Nanobody variants against a DUF3846 domain protein

The nanobody covers a surface of strands and loops where acidic side chains mix with tyrosines and other hydrophobic groups. This surface belongs to the target, a DUF3846 domain-containing protein from Eubacteriales. All structures and outcomes here come from computed predictions, not from measurements.

Target sequence: MKVLMVEPGKSPYAAEIESGLKSLQAAVGGDIQAVYPYEDPVALICNEEGKLMGLPLNRALFDDDGHIYDIVSGNFLIVGLGEEDFTDLSPDLMEKYGEQFKYPEKFARIAGEIIAVKQPATNEHREKPMMHHSGPDL

Starting nanobody: ELQLVESGGGLVQAGGSLTVSCAASGRTSSIRVMGWSRQAPGKERELVAVIIVRVYTIYADTVKGRFTISRDNAKNTLYLQMNSLKPEDTAMYYCAARLAHGQSRYYWGQGTQVTVSG

Computed backbone of the complex, before any changes:
Amino acid sequence: MKVLMVEPGKSPYAAEIESGLKSLQAAVGGDIQAVYPYEDPVALICNEEGKLMGLPLNRALFDDDGHIYDIVSGNFLIVGLGEEDFTDLSPDLMEKYGEQFKYPEKFARIAGEIIAVKQPATNEHREKPMMHHSGPDL
Amino acid sequence: ELQLVESGGGLVQAGGSLTVSCAASGRTSSIRVMGWSRQAPGKERELVAVIIVRVYTIYADTVKGRFTISRDNAKNTLYLQMNSLKPEDTAMYYCAARLAHGQSRYYWGQGTQVTVSG
């Protein structure tokens, strides 16, 4: 299953993972939560307990007025949404969300509000990633 | 504010078919989850069917294969096609929706009555 991997402090990368719950749980480091922040047929898969576990803040989610309504903690994935299951993220949506999450985020409180501060893109993690024996070395 | 209005309920014989509709108005572009629940007299409200982002569908086991949920985004309308109706399908049918950023809050319609005789 083709997914977009989004890690805290890093630019996203395309990955291929096995289908099923165990693979999704391994990717986020625990029990999964699926949320649907976008109109595209995609799911955002994150760690259900990521905030309680103190996982690092990753990316903000915004409402229609441009205000932050949630901040995702830890690793998350963008996956395609089919009729009865998660599916491959299409090439067009891979590119779209790759661009949307390109810049890592840090969070600051300014005048009582939390804002997301874009950080420089990172590309070095896409060259020969070390897959800690969960997949082939590339 | 999001508003939901059901229609299409009525009296139908067992084995018959009926379509109920839910017209959505207001902040419809923020809807991610829509569904149907039902409540029979003296029973708790139970989930019937859910559609997520217009594509992912979940059905209660008691209706799977008989009911079909669909959404027409151009009309902002949710449908439930009910086939092979049984007397136990008799209930008030409620449309529900959840926004992307509305926390866990569901918006509910006022319901439409479906009565299956025989």

Numbering runs sequentially along each chain, not by an antibody scheme. Every change is made in the binder, and each mutant is built from and compared with the baseline, the best design so far.

What follows from T to K at position 57 and Q to R at position 103? In CDR2, T57 shares a backbone-to-backbone hydrogen bond with target E83, while Q103 in CDR3 has no steady partner.

Prediction: The mutant is predicted to bind better and becomes the baseline. K57 keeps the bond, R103 makes no steady contact, and binder V55 loses target G82. Added positive charge may suit the acidic surface, but neither change can be credited alone.

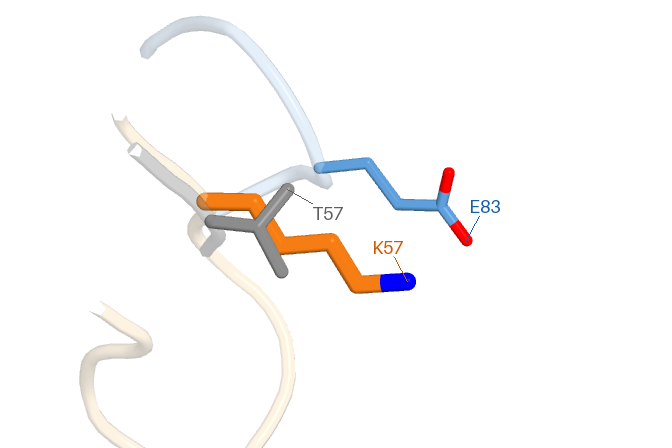
T to K at position 57 beside target E83, with the old side chain gray, the new one orange and the target blue. These views use one predicted model apiece and draw its polar contacts as dashes; the text goes by what most predictions agree on, which may be fewer bonds.

How does the binder fare with I to P at position 52 and V to L at position 53? Both original CDR2 residues rest against target Y36, and V53 also meets target L81.

Prediction: Predicted binding is far weaker, and no reliable pose emerges. Proline may distort the backbone, or leucine may crowd the site.

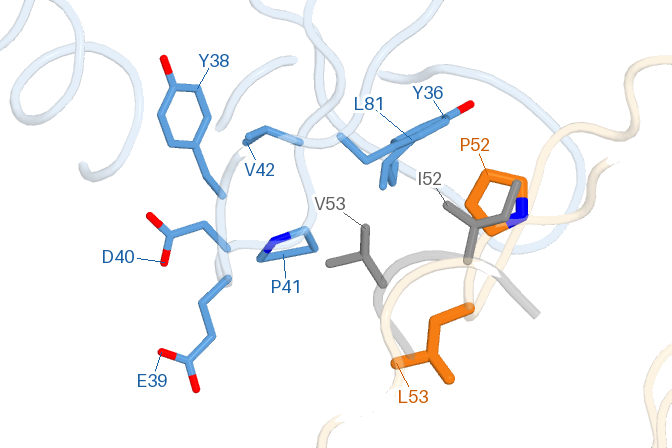
I to P at position 52 and V to L at position 53, near target Y36 and L81.

What about V to T at position 53 with K to I at position 57? V53 contacts target Y36 and L81, and K57 bonds to the backbone of target E83.

Prediction: This is a large predicted loss, with no dependable placement on the target. A hydroxyl in a hydrophobic contact and the loss of a positive charge are both plausible costs.

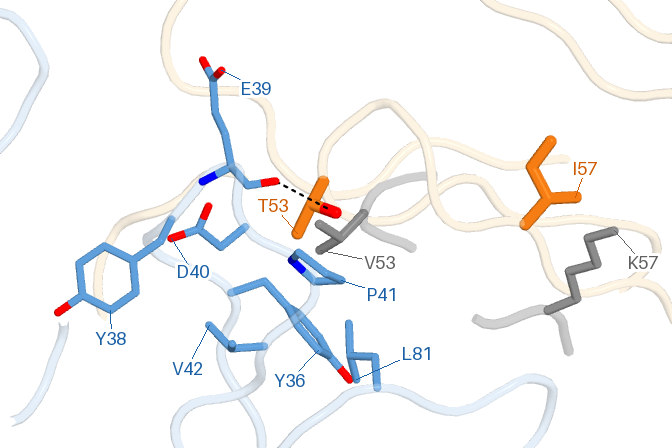
V to T at position 53 and K to I at position 57, with target Y36, P41 and L81.

What is the effect of Y to F at position 56 and A to P at position 100? Y56 in CDR2 lies against target L81, E83 and E84, while A100 in CDR3 only grazes target Y36, P37 and Y69.

Prediction: Predicted affinity is lower. F56 keeps those partners and adds target D85, while P100 brushes just Y36 and Y69. The missing hydroxyl or a stiffened CDR3 could be responsible.

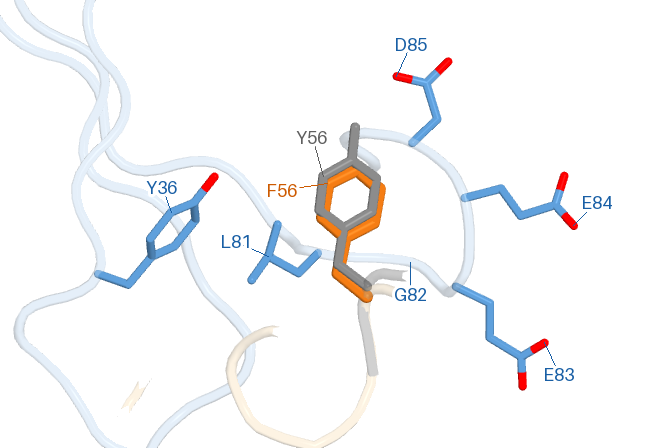
Y to F at position 56 among target L81, E83, E84 and D85.

How does Y to R at position 56 combine with K to I at position 57? Y56 contacts target L81, E83 and E84, and K57 pairs with the backbone of E83.

Prediction: The mutant is expected to be a much weaker binder. Its pose is uncertain, so contacts cannot show which change matters.

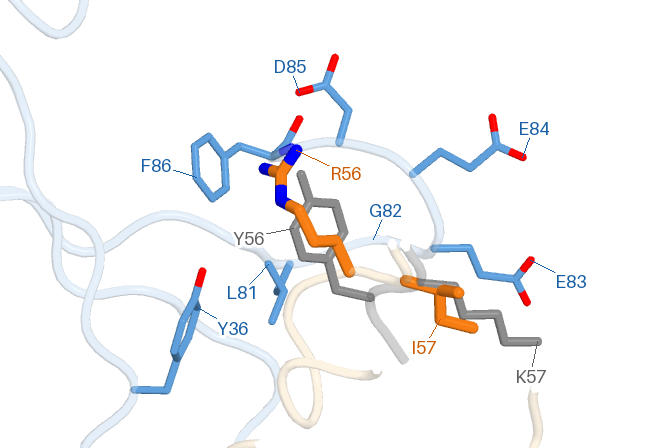
Y to R at position 56 and K to I at position 57, overlaid on the baseline pose near target L81 through F86.

What does Y to R at position 56 do alone, replacing the ring that meets target L81, E83 and E84?

Prediction: Predicted binding is about the same, and the baseline stays. R56 touches L81 and E83, and binder V55 regains target G82. The comparison implicates isoleucine at position 57 in the previous loss, at least alongside R56.

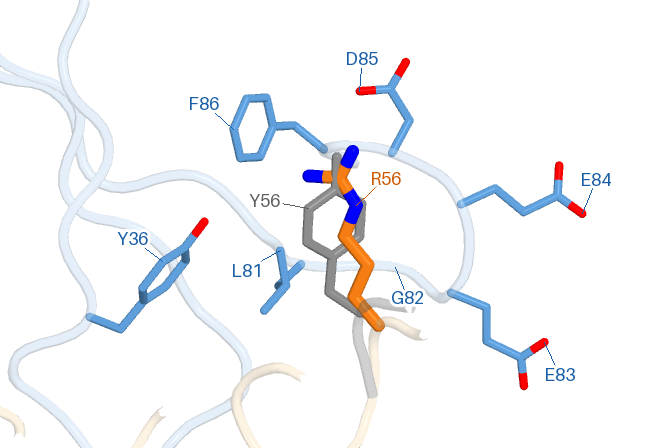
Y to R at position 56 beside target L81, E83 and E84.

What happens with I to W at position 52 and Y to D at position 56? I52 leans on target Y36, and Y56 on target L81, E83 and E84.

Prediction: The mutant is predicted to bind far worse and cannot be placed with confidence. Tryptophan may be too bulky, and aspartate may be repelled by the target's acidic loop.

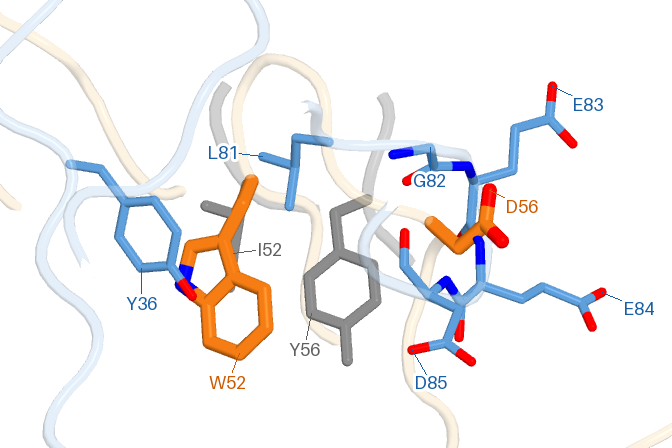
I to W at position 52 and Y to D at position 56, overlaid on the baseline pose with target Y36 and L81 through D85.

How do R to V at position 32 and V to L at position 55 compare with the baseline? R32 in CDR1 hydrogen-bonds to the backbone of target Y36, P37 and Y38 and lies along target Y36, Y38 and E39. V55 touches target L81.

Prediction: There is a predicted loss, and the pose shifts. V32 retains only E39, and L55 meets target G82 and E83. Binder V53 trades target Y36 and L81 for P41, and binder S30 loses its bond to target D64. Binder R98 and H101 gain bonds to the backbone of target Y36 and P37, respectively, but these probably do not make up for those of R32.

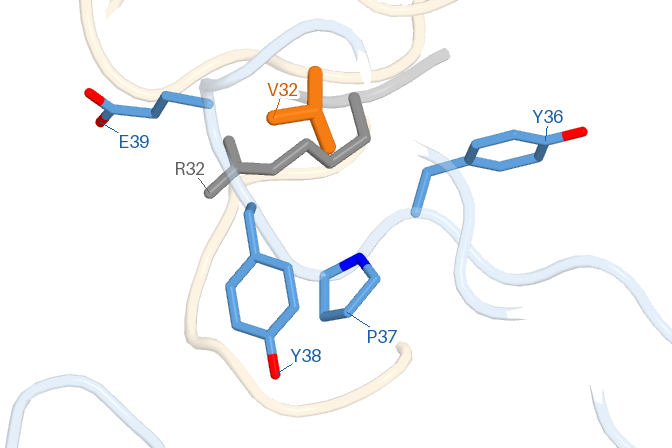
R to V at position 32 beside target Y36, P37, Y38 and E39.

What comes of R to K at position 32 with Y to F at position 56? R32 bonds to the target backbone from Y36 to Y38, and Y56 meets target L81, E83 and E84.

Prediction: Predicted affinity is far lower, without a trustworthy pose. Lysine keeps the charge but may be unable to bridge several backbone oxygens as arginine does. F56 may also contribute.

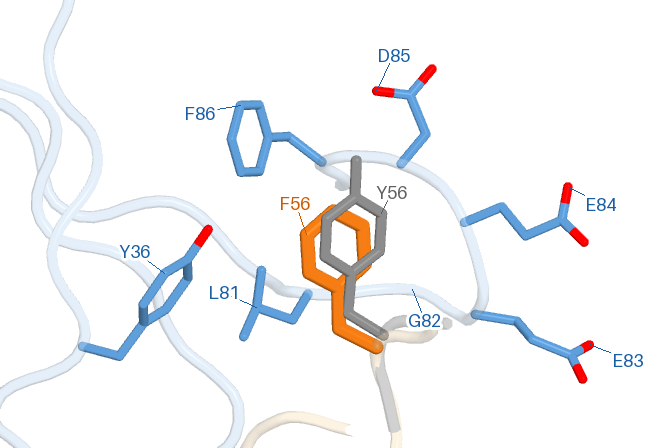
Y to F at position 56 with target Y36 and L81 through F86.

What if Y to F at position 56 accompanies K to I at position 57? The tyrosine sits against target L81, E83 and E84, and the lysine bonds through its backbone to E83.

Prediction: This mutant is expected to be a weaker binder. F56 adds target D85 and I57 keeps the bond, so lost contacts do not explain it. Binder R103 now lies near target K51, where like charges may repel.

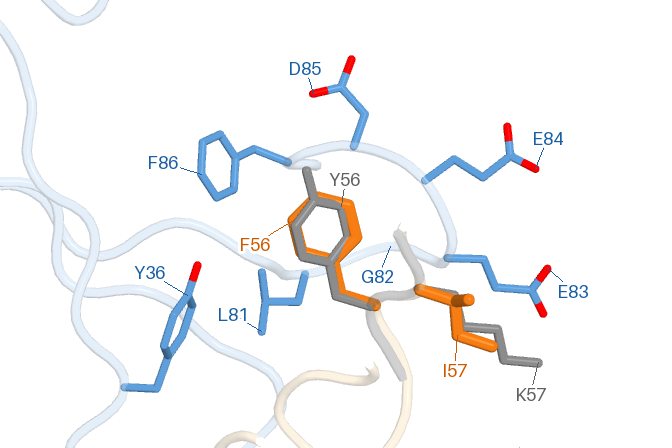
Y to F at position 56 and K to I at position 57, beside target L81, E83, E84 and D85.

Where do V to M at position 53 and Y to E at position 56 lead? V53 touches target Y36 and L81, and Y56 touches target L81, E83 and E84.

Prediction: They bring a large predicted loss and no settled pose. Methionine may be too long, and glutamate puts negative charge beside an already acidic loop.

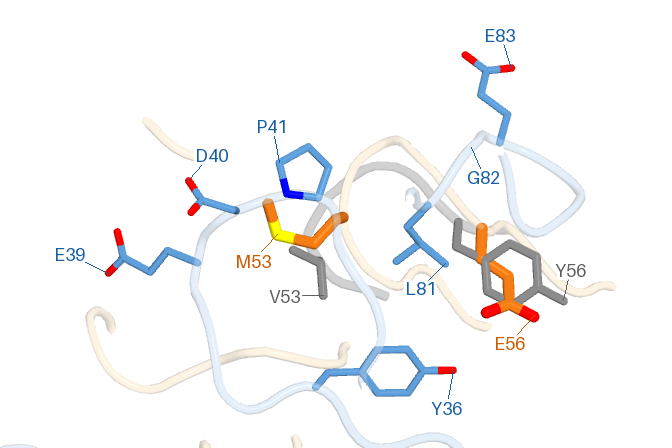
V to M at position 53 and Y to E at position 56, overlaid on the baseline pose with target Y36, L81 and E83.

What results from K to R at position 57 and H to Y at position 101? K57 bonds to the backbone of target E83, and H101 in CDR3 rests on target D63 and Y69.

Prediction: Predicted affinity is essentially unchanged, and the baseline stays. Those contacts persist, and Y101 adds packing and a hydrogen bond with target D64. The new bond may merely replace one with water.

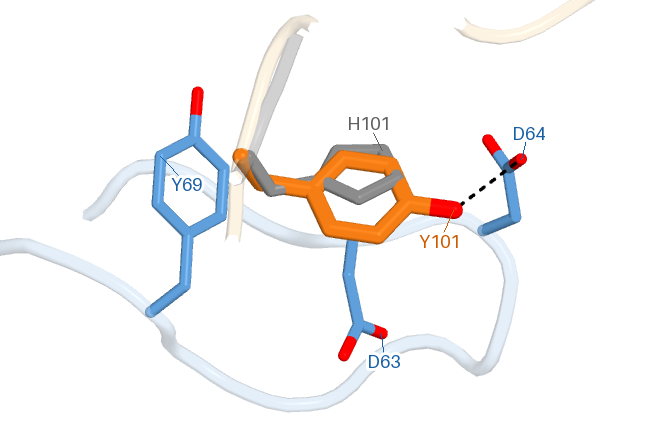
H to Y at position 101 beside target D63, D64 and Y69.

How does Y to L at position 56 fare, where the tyrosine contacts target L81, E83 and E84?

Prediction: Predicted binding is far stronger, and L56 enters the baseline. It contacts target L81, E84 and D85, while binder V33, V53 and V55 gain target Y36, P41 and G82, respectively. A smaller hydrophobic side chain probably lets the surrounding surface settle closer.

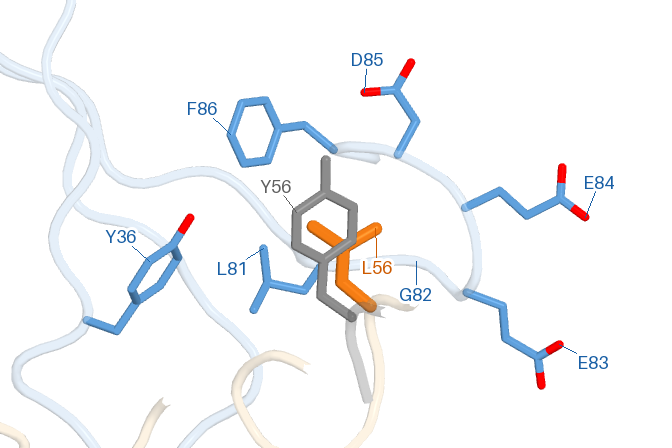
Y to L at position 56 among target L81, E83, E84 and D85.

What does R to F at position 32 do? In this baseline, R32 bonds to the backbone of target Y36 and Y38 and presses against both, as well as target E39.

Prediction: The mutant is predicted to bind far worse, with no reliable pose. Phenylalanine has neither charge nor side-chain hydrogen-bond donors, which suggests that bulk alone cannot replace arginine.

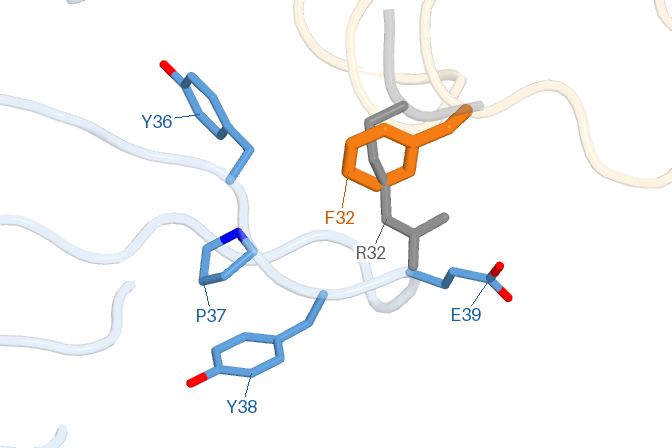
R to F at position 32 beside target Y36, P37, Y38 and E39.

What follows from K to R at position 57 with A to F at position 100? K57 bonds to the backbone of target E83, and A100 touches target P37.

Prediction: This is a predicted gain, and both changes join the baseline. R57 keeps the bond, while F100 contacts target P37, D63 and Y69 and bonds through its backbone to Y69. Binder R103 gains target Q33 and V35, although binder V53 loses target P41 and binder H101 loses target D63. The ring plausibly fills space left by alanine, but its effect is not isolated.

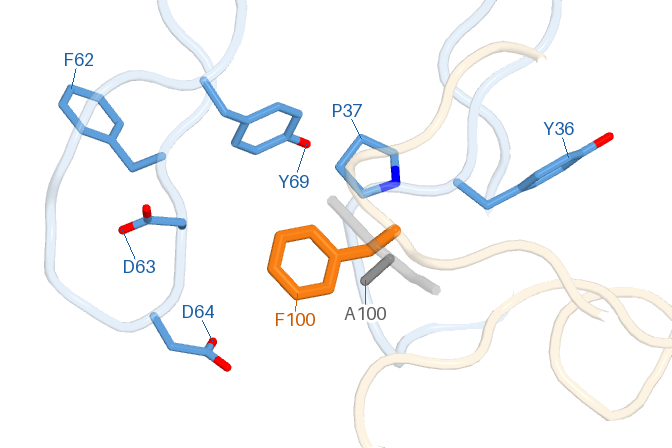
A to F at position 100 among target P37, D63 and Y69.

How does the binder respond to V to G at position 55 and R to K at position 57? V55 lies against target L81 and G82, and R57 bonds to the backbone of target E83.

Prediction: Predicted binding is much weaker, and the pose is unresolved. Lysine serves in earlier baselines, so glycine is the likelier cause, perhaps by removing packing and loosening CDR2.

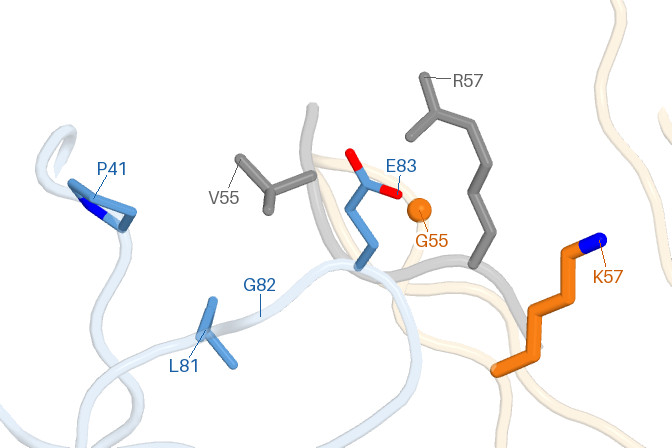
V to G at position 55 and R to K at position 57, near target L81, G82 and E83.

The best design overall carries L56, R57, F100 and R103, and is predicted to bind far better than the start, with a confidently modelled interface.

Final sequence: ELQLVESGGGLVQAGGSLTVSCAASGRTSSIRVMGWSRQAPGKERELVAVIIVRVLRIYADTVKGRFTISRDNAKNTLYLQMNSLKPEDTAMYYCAARLFHGRSRYYWGQGTQVTVSG

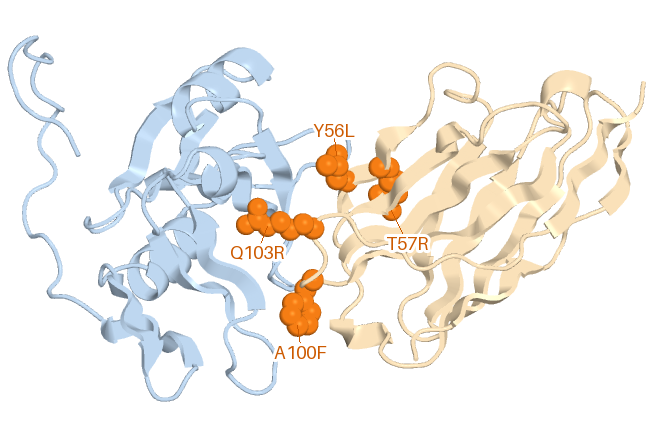
The whole final complex, with the target pale blue, the binder pale orange and side chains that differ from the start as orange spheres.

Against this target, the predictions favor arginine at binder position 32, bonding to the target backbone from Y36 to Y38. They favor modest hydrophobic side chains in CDR2, with I52, V53 and V55 covering target Y36, L81 and G82, and leucine at position 56 giving the clearest single predicted gain. Position 57 bonds through its backbone to target E83 and appears to suit lysine or arginine. In CDR3, the favored design sets F100 against target P37 and Y69, while R103 hydrogen-bonds to target Q33 and forms a salt bridge with target D70, despite nearby target K51.

The predictions argue against replacing binder R32. With less certainty, because these changes come in pairs, they also disfavor acidic residues or phenylalanine at position 56, proline or tryptophan at 52, larger or polar residues at 53, glycine at 55 and isoleucine at 57.